# Designing a nanobody against a Bacillus antiterminator Q family protein

Target, the Bacillus antiterminator Q family protein: METRRYTGDEAASDLIIDLKEAIRLAKLTDKQRDVLQLHYVFGYKQREIGAQLGIERSVVSRHLLAAEKKITKVYAHWSKLDRIGGYSI

Starting nanobody, numbered sequentially along the chain: QVQLAESGGGLVQPGGSLRLSCSASGGTFYISWMGWYRQAPGKQRELVASIVSSGGPVTNYADSVKGRFTISRDNVEKRVYLEMNNLKPEDTAVYYCNALVDFEVYWGQGTQVTVSS

Structure prediction before any mutation:
């Protein structure tokens, strides 16, 4: 049973710290970073992001996918490191 | 810590003009996006105008202000301006500067714009 109450604020803070580190390691381009931020922080839809950045929605989609793929590779690498010290599947 | 400060609000007659300014301070940071929102009494906060961090003058405006408002940015001073012309009573609101810095949203405290005869 939990003796100290941890709120979502602490969990959210840890998640944001991990995400910022993953983004740093992902080496996003400026466009990838801008699109990622506008989409996930502001919640803009891709067409709205396109209007604000002066690019087509399809270009926004490609930047988002590329950014997400780069970040996912960082998390996958971290998962491998967790398994290196022991027997794994 | 990023802080945003607005200035330039006030009372103006219909048809008049105001120029709002917003400055960002609090260290060295990359600002990808800056904008102006407004909130009138009893209404939701709405985006008025936005401008990207670099490149050419890529701007976006609410339909209600197109042709009357102009957003611009001073890249060196990390400052954004909103030039408001042909003001209408419907433009009366608190105007907020906001910025997106390193995946976090920052808001100024707001500046009152009142358009009244």
């Amino acid at each position: 049973m939990e003796t100290r109450r941890y709120t979502g604020d602490e969990a959210a803070s840890d998640l944001i710290i991990d995400l910022k580190e993953a983004i740093r390691l992902a080496k996003l381009t400026d466009k990838q970073r801008d699109v990622l931020q506008l989409h996930y922080v502001f919640g803009y839809k891709q067409r709205e992001i396109g209007a604000q950045l002066g690019i087509e929605r399809s270009v926004v989609s490609r930047h988002l996918l590329a950014a997400e793929k780069k970040i996912t590779k960082v998390y996958a690498h971290w998962s491998k490191l967790d398994r290196i010290g022991g027997y794994s599947i | 810590q990023v802080q945003l400060a607005e200035s330039g609000g006030g009372l103006v007659q219909p048809g008049g003009s105001l120029r709002l300014s917003c400055s960002a301070s609090g260290g060295t940071f990359y600002i990808s996006w800056m904008g102006w929102y407004r909130q009138a009494p009893g209404k939701q906060r709405e985006l008025v105008a936005s401008i990207v961090s670099s490149g050419g003058p890529v701007t976006n405006y609410a339909d209600s202000v197109k042709g009357r408002f102009t957003i611009s940015r001073d890249n060196v001073e990390k400052r954004v301006y909103l030039e408001m012309n042909n003001l209408k009573p419907e433009d009366t609101a608190v105007y907020y500067c906001n910025a997106l810095v390193d995946f976090e949203v920052y808001w100024g405290q707001g500046t009152q714009v009142t358009v009244s005869s």

None of these binders was made or tested; all structures and binding effects are computed predictions.

## The CDR loops and neighbouring framework

Design 1. Is the binder mutation W33L enhancing, neutral or detrimental for affinity?

Prediction: Neutral. In CDR1, W33 rests against target L38, F42 and Q52 and hydrogen-bonds to Q52, whereas leucine reaches only F42. Binder Y37 also loses its hydrogen bond to target Y44, but binder S32 gains one to target D34, which may compensate. The starting design remains the running best.

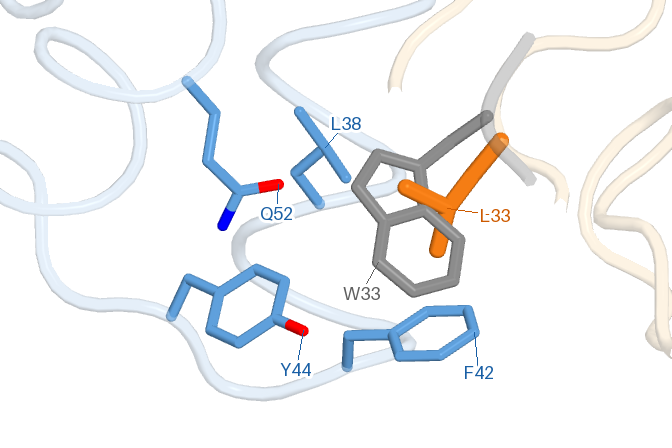
W33L beside target L38, F42, Y44 and Q52, with the old side chain gray, the new one orange and target residues blue. Each close-up shows one of several predicted models, with close polar atoms joined by dashes; the text goes by what most predictions agree on, which may be fewer bonds.

Design 2. Would V58A/L100R compromise the binder's hold on the target?

Prediction: Yes, it likely would. V58 in CDR2 touches target L53, and L100 in CDR3 lies against target Q37, V41 and F42. The variant cannot be placed reliably. Trimming one nonpolar contact or bringing a charge into the other could each be responsible.

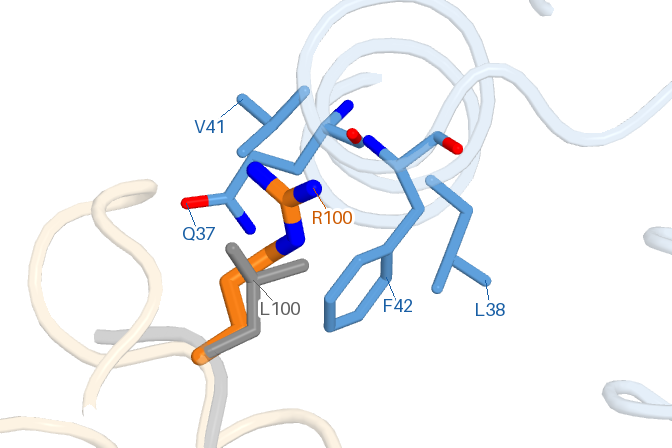
L100R, overlaid on the earlier design's pose, with target Q37, L38, V41 and F42.

Design 3. How is binding affected by S50Y?

Prediction: Negatively. S50 in CDR2 only grazes target Q52. A tyrosine ring may be too bulky for this spot, though the variant's position is too uncertain to confirm a clash.

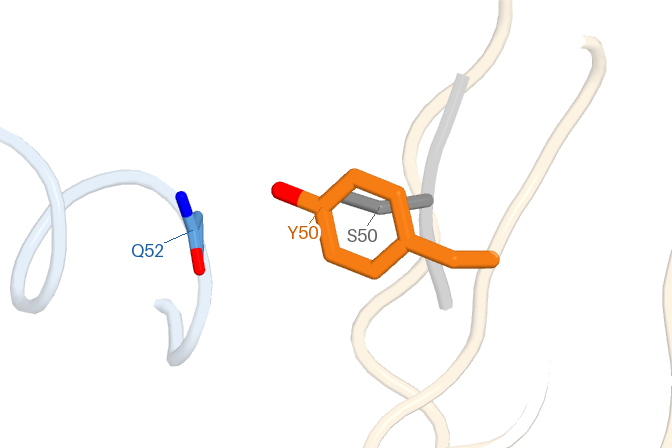
S50Y with target Q52.

Design 4. Does S32A/E104D raise affinity, lower it or leave it alone?

Prediction: It lowers it. S32 in CDR1 hydrogen-bonds to target Q37, and E104 in CDR3 forms a salt bridge with target K20. Alanine removes the hydroxyl, while aspartate keeps the charge on a shorter arm. No dependable complex emerges, and this pair alone cannot separate the two effects.

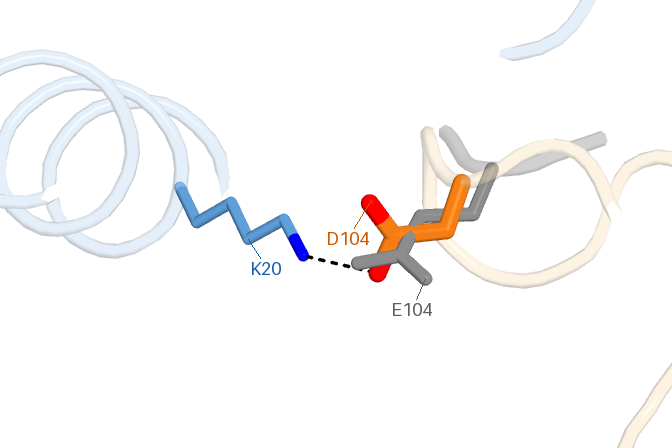
E104D with target K20.

Design 5. Is F103W likely to loosen the binder's grip?

Prediction: Unlikely; the grip probably stays about the same. F103 in CDR3 nestles among target I23, R33, L36, Q37 and V41, with a backbone hydrogen bond to Q37. Another aromatic ring could plausibly cover this largely nonpolar patch, but the variant's placement is uncertain. The mutation is not kept.

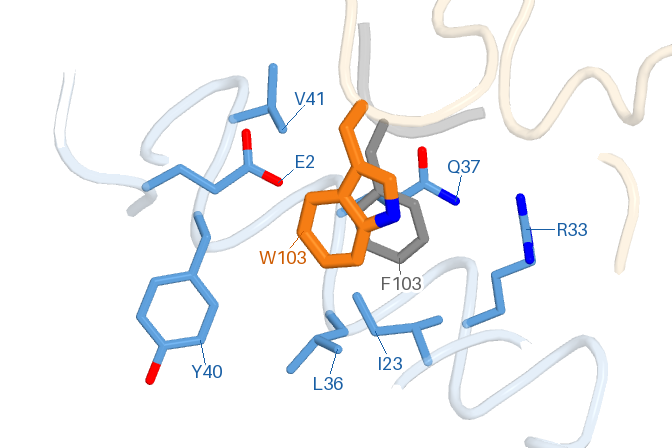
F103W amid target I23, R33, L36, Q37, Y40 and V41.

Design 6. What does Y30N/L100W do to binding?

Prediction: It weakens it. Y30 in CDR1 has no lasting contact with the target, whereas binder L100 meets target Q37, V41 and F42. Tryptophan might overcrowd that site, but with two mutations and no trustworthy pose, the cause is unresolved.

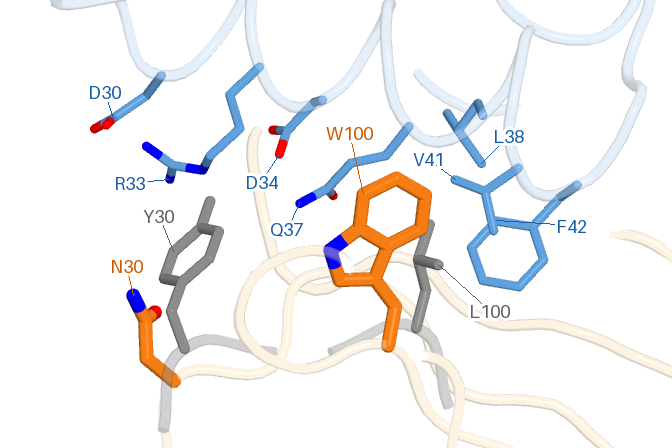
L100W and Y30N with target D30, R33, D34, Q37, L38, V41 and F42.

Design 7. How would you classify Y30G for affinity: enhancing, neutral or detrimental?

Prediction: Enhancing. Neither tyrosine nor glycine at this CDR1 position steadily touches the target. Nearby, binder S32 switches its hydrogen bond from target Q37 to D34, and binder W33 stops packing against target Q52 while still hydrogen-bonding to it. Glycine's flexible backbone may let the loop settle differently. Y30G becomes the running best.

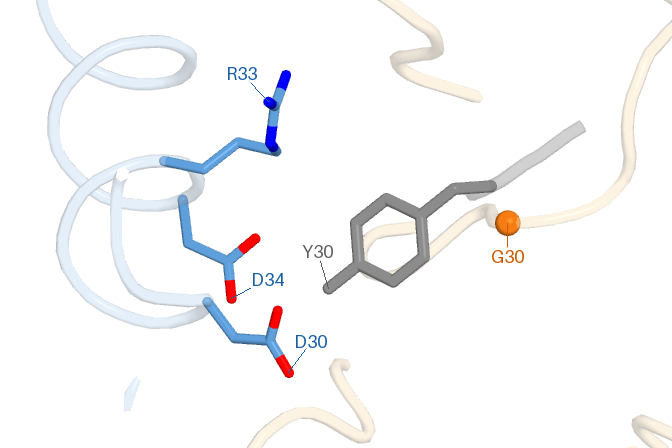
Y30G with target D30, R33 and D34.

## Polar contacts and the nonpolar patch around target F42

Design 8. Would W33S/F103M weaken the hold on the target?

Prediction: Yes, probably. Binder W33 covers target L38 and F42 and hydrogen-bonds to Q52, while binder F103 fills the patch around target I23, L36 and V41. A small serine and a flexible methionine replace both rings, perhaps giving up too much packing. The new contacts cannot be assigned with confidence.

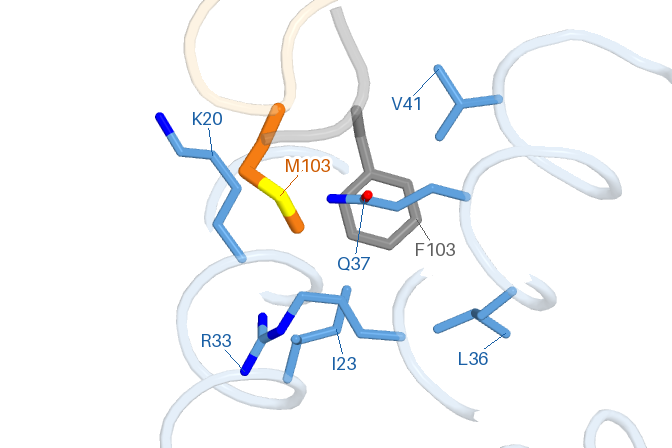
F103M with target K20, I23, R33, L36, Q37 and V41.

Design 9. How is binding affected by E104D alone?

Prediction: Hardly at all. Aspartate preserves the CDR3 salt bridge to target K20, so either acid seems able to reach the lysine. This points toward S32A as the liability in design 4, although that design lacked Y30G. The running best keeps E104.

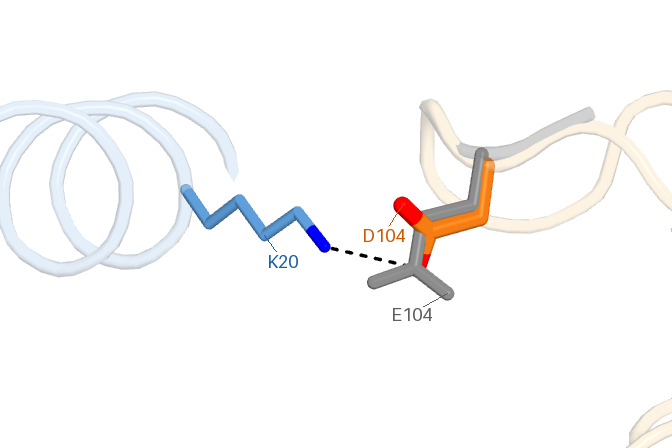
E104D beside target K20.

Design 10. Is S32A on its own helpful, neutral or harmful to affinity?

Prediction: Harmful. In the running best, S32 hydrogen-bonds to target D34. Alanine has no hydroxyl to offer that carboxylate, and the variant finds no convincing pose. Since the two side chains are close in size, the missing bond is a likely explanation.

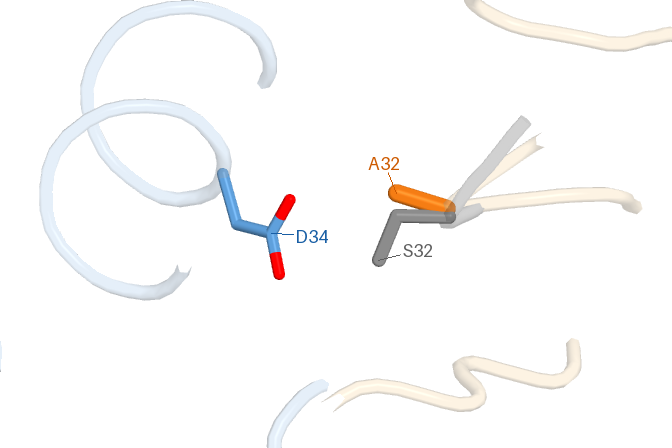
S32A with target D34.

Design 11. Would V105A compromise the binder's hold?

Prediction: Unlikely; the hold would probably tighten. Valine and alanine at this CDR3 position both lean on target F42, so the contacts do not explain the gain. A smaller side chain may simply fit more easily beside the ring. V105A joins Y30G in the running best.

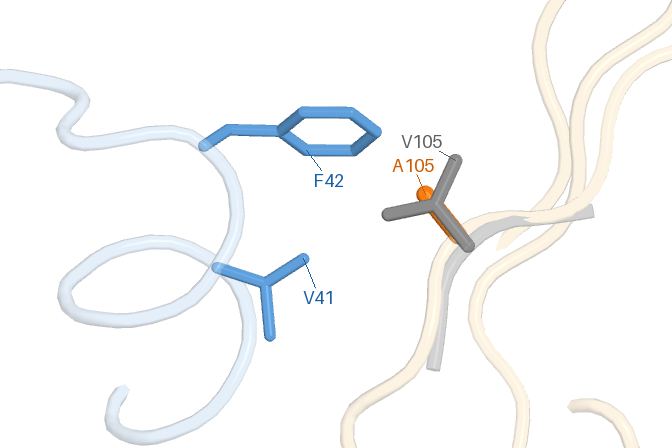
V105A with target V41 and F42.

Design 12. How does binding respond to W33F/V58L?

Prediction: Very negatively. Binder W33 contacts target L38 and F42 and hydrogen-bonds to Q52, and binder V58 touches target L53. Phenylalanine lacks tryptophan's hydrogen-bond donor, but design 1 lost that bond at no evident cost. Ring shape or crowding by the larger L58 may matter more, though there is no reliable pose to check.

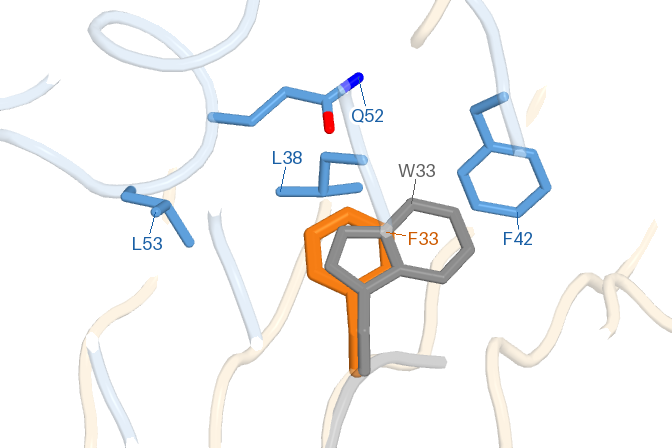
W33F with target L38, F42, Q52 and L53.

Design 13. Is S32E/L100V enhancing, neutral or detrimental for affinity?

Prediction: Strongly detrimental. Binder S32 bonds to target D34, which a negatively charged glutamate could repel. Binder L100 now spans target Q37, L38, V41 and F42, where the shorter valine may leave a gap. The variant's binding mode is unclear, and either mutation or both could be at fault.

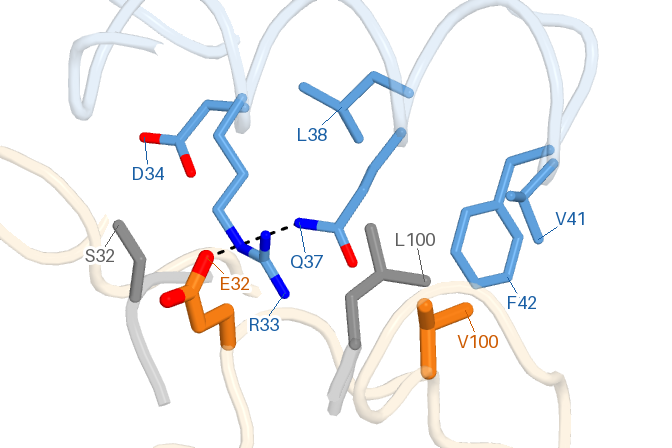
L100V and S32E with target R33, D34, Q37, L38, V41 and F42.

Design 14. Is L100N likely to undermine the binder's grip?

Prediction: Yes, severely. Leucine lies against target Q37 and the nonpolar L38, V41 and F42; with asparagine, no well-defined complex is predicted. The two residues are similar in size, which suggests that this surface needs hydrocarbon and poorly accommodates a polar amide.

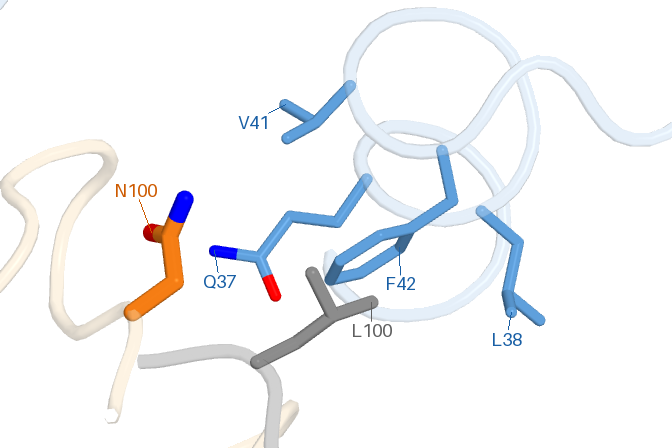
L100N with target Q37, L38, V41 and F42.

## Contacts near target L53, D34 and L36

Design 15. What happens to binding with V58T?

Prediction: Very little. Threonine has valine's branched shape and maintains the CDR2 contact with target L53, so shape may count for more here than strict hydrophobicity. The running best retains V58.

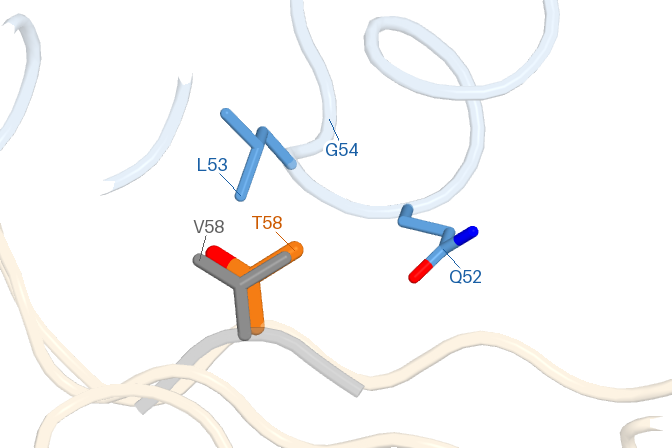
V58T with target Q52, L53 and G54.

Design 16. Does W33L/S54T enhance affinity, reduce it or make no difference?

Prediction: It enhances it. Binder position 33 gives up target F42 and the hydrogen bond to Q52, keeps L38, and picks up D34 and Q37. In CDR2, T54 retains serine's contact with target D30 and hydrogen bond to D34, and adds target K31, perhaps through its extra methyl group. W33L was neutral in the starting design and S54T is untested alone, so the credit goes to the pair. Both enter the running best.

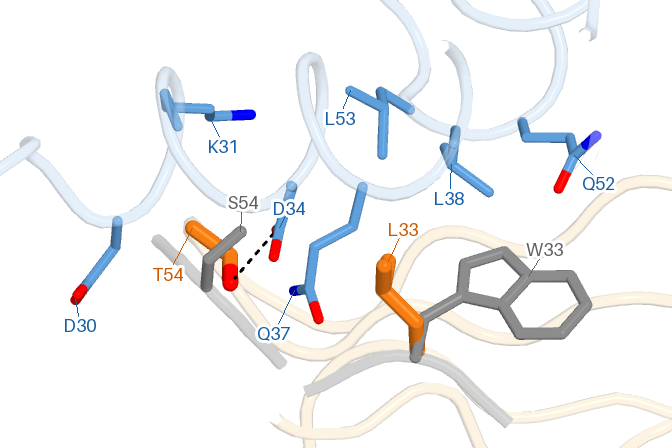
W33L and S54T with target D30, K31, D34, Q37, L38, Q52 and L53.

Design 17. Would F103G loosen the hold on the target?

Prediction: Yes, probably by a great deal. Glycine removes the CDR3 ring that sits among target I23, R33, L36, Q37 and V41, and the variant cannot be positioned with confidence. It could in principle keep the backbone hydrogen bond to Q37, so lost packing or a floppier loop is the likelier cause. F103 stays.

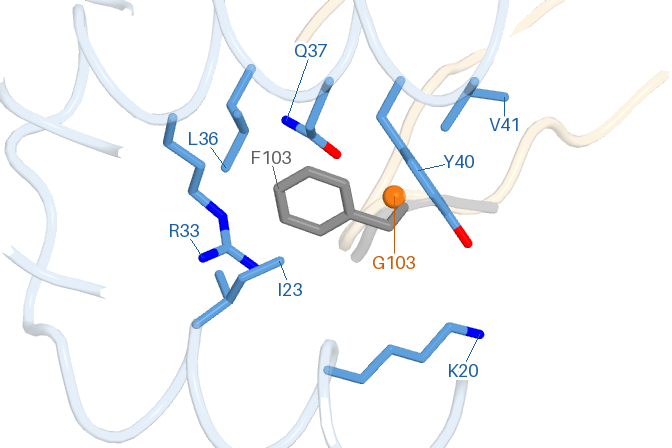
F103G, overlaid on the earlier design's pose, with target residues including I23, R33, L36, Q37 and V41.

## The interface as a whole

The overall best is design 16, which carries Y30G/W33L/S54T/V105A. It is predicted to bind far better than the starting nanobody, and its interface is modelled with moderate confidence.

Final sequence: QVQLAESGGGLVQPGGSLRLSCSASGGTFGISLMGWYRQAPGKQRELVASIVSTGGPVTNYADSVKGRFTISRDNVEKRVYLEMNNLKPEDTAVYYCNALVDFEAYWGQGTQVTVSS

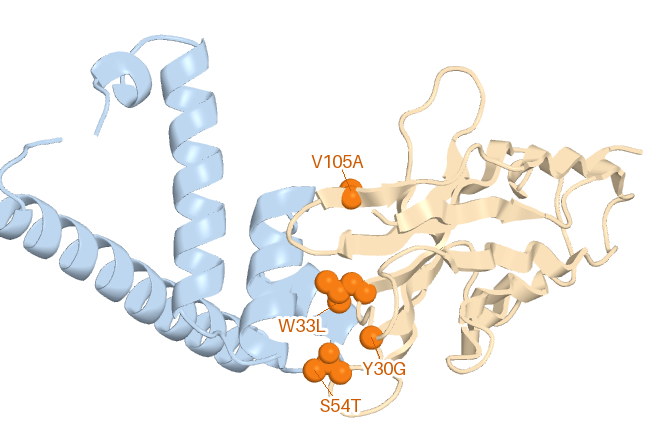
The final complex, with the target pale blue, the binder pale orange and side chains that differ from the start as orange spheres.

The predictions favor a binder whose CDR3 covers the target's nonpolar helical surface, with leucine at 100 against target L38, V41 and F42 and an aromatic ring at 103 beside target I23 and L36. Alanine is preferred to valine at binder position 105, where it joins binder Y37, N98 and W107 around target F42.

Around this core, they favor small hydroxyl-bearing residues that hydrogen-bond to target D34: serine at binder position 32, and threonine at 54 paired with leucine at 33. Glycine at binder position 30 appears to help indirectly. Either acid at 104 can pair with target K20, and valine or threonine at 58 suits target L53.

The predictions argue most clearly against a polar amide at binder position 100 and against removing the side chain at 103. They also disfavor losing the hydroxyl at 32 or placing a bulky ring at 50. Glutamate at 32, alanine or leucine at 58, and arginine, tryptophan or valine at 100 are suspect too, though each was tried only alongside another mutation.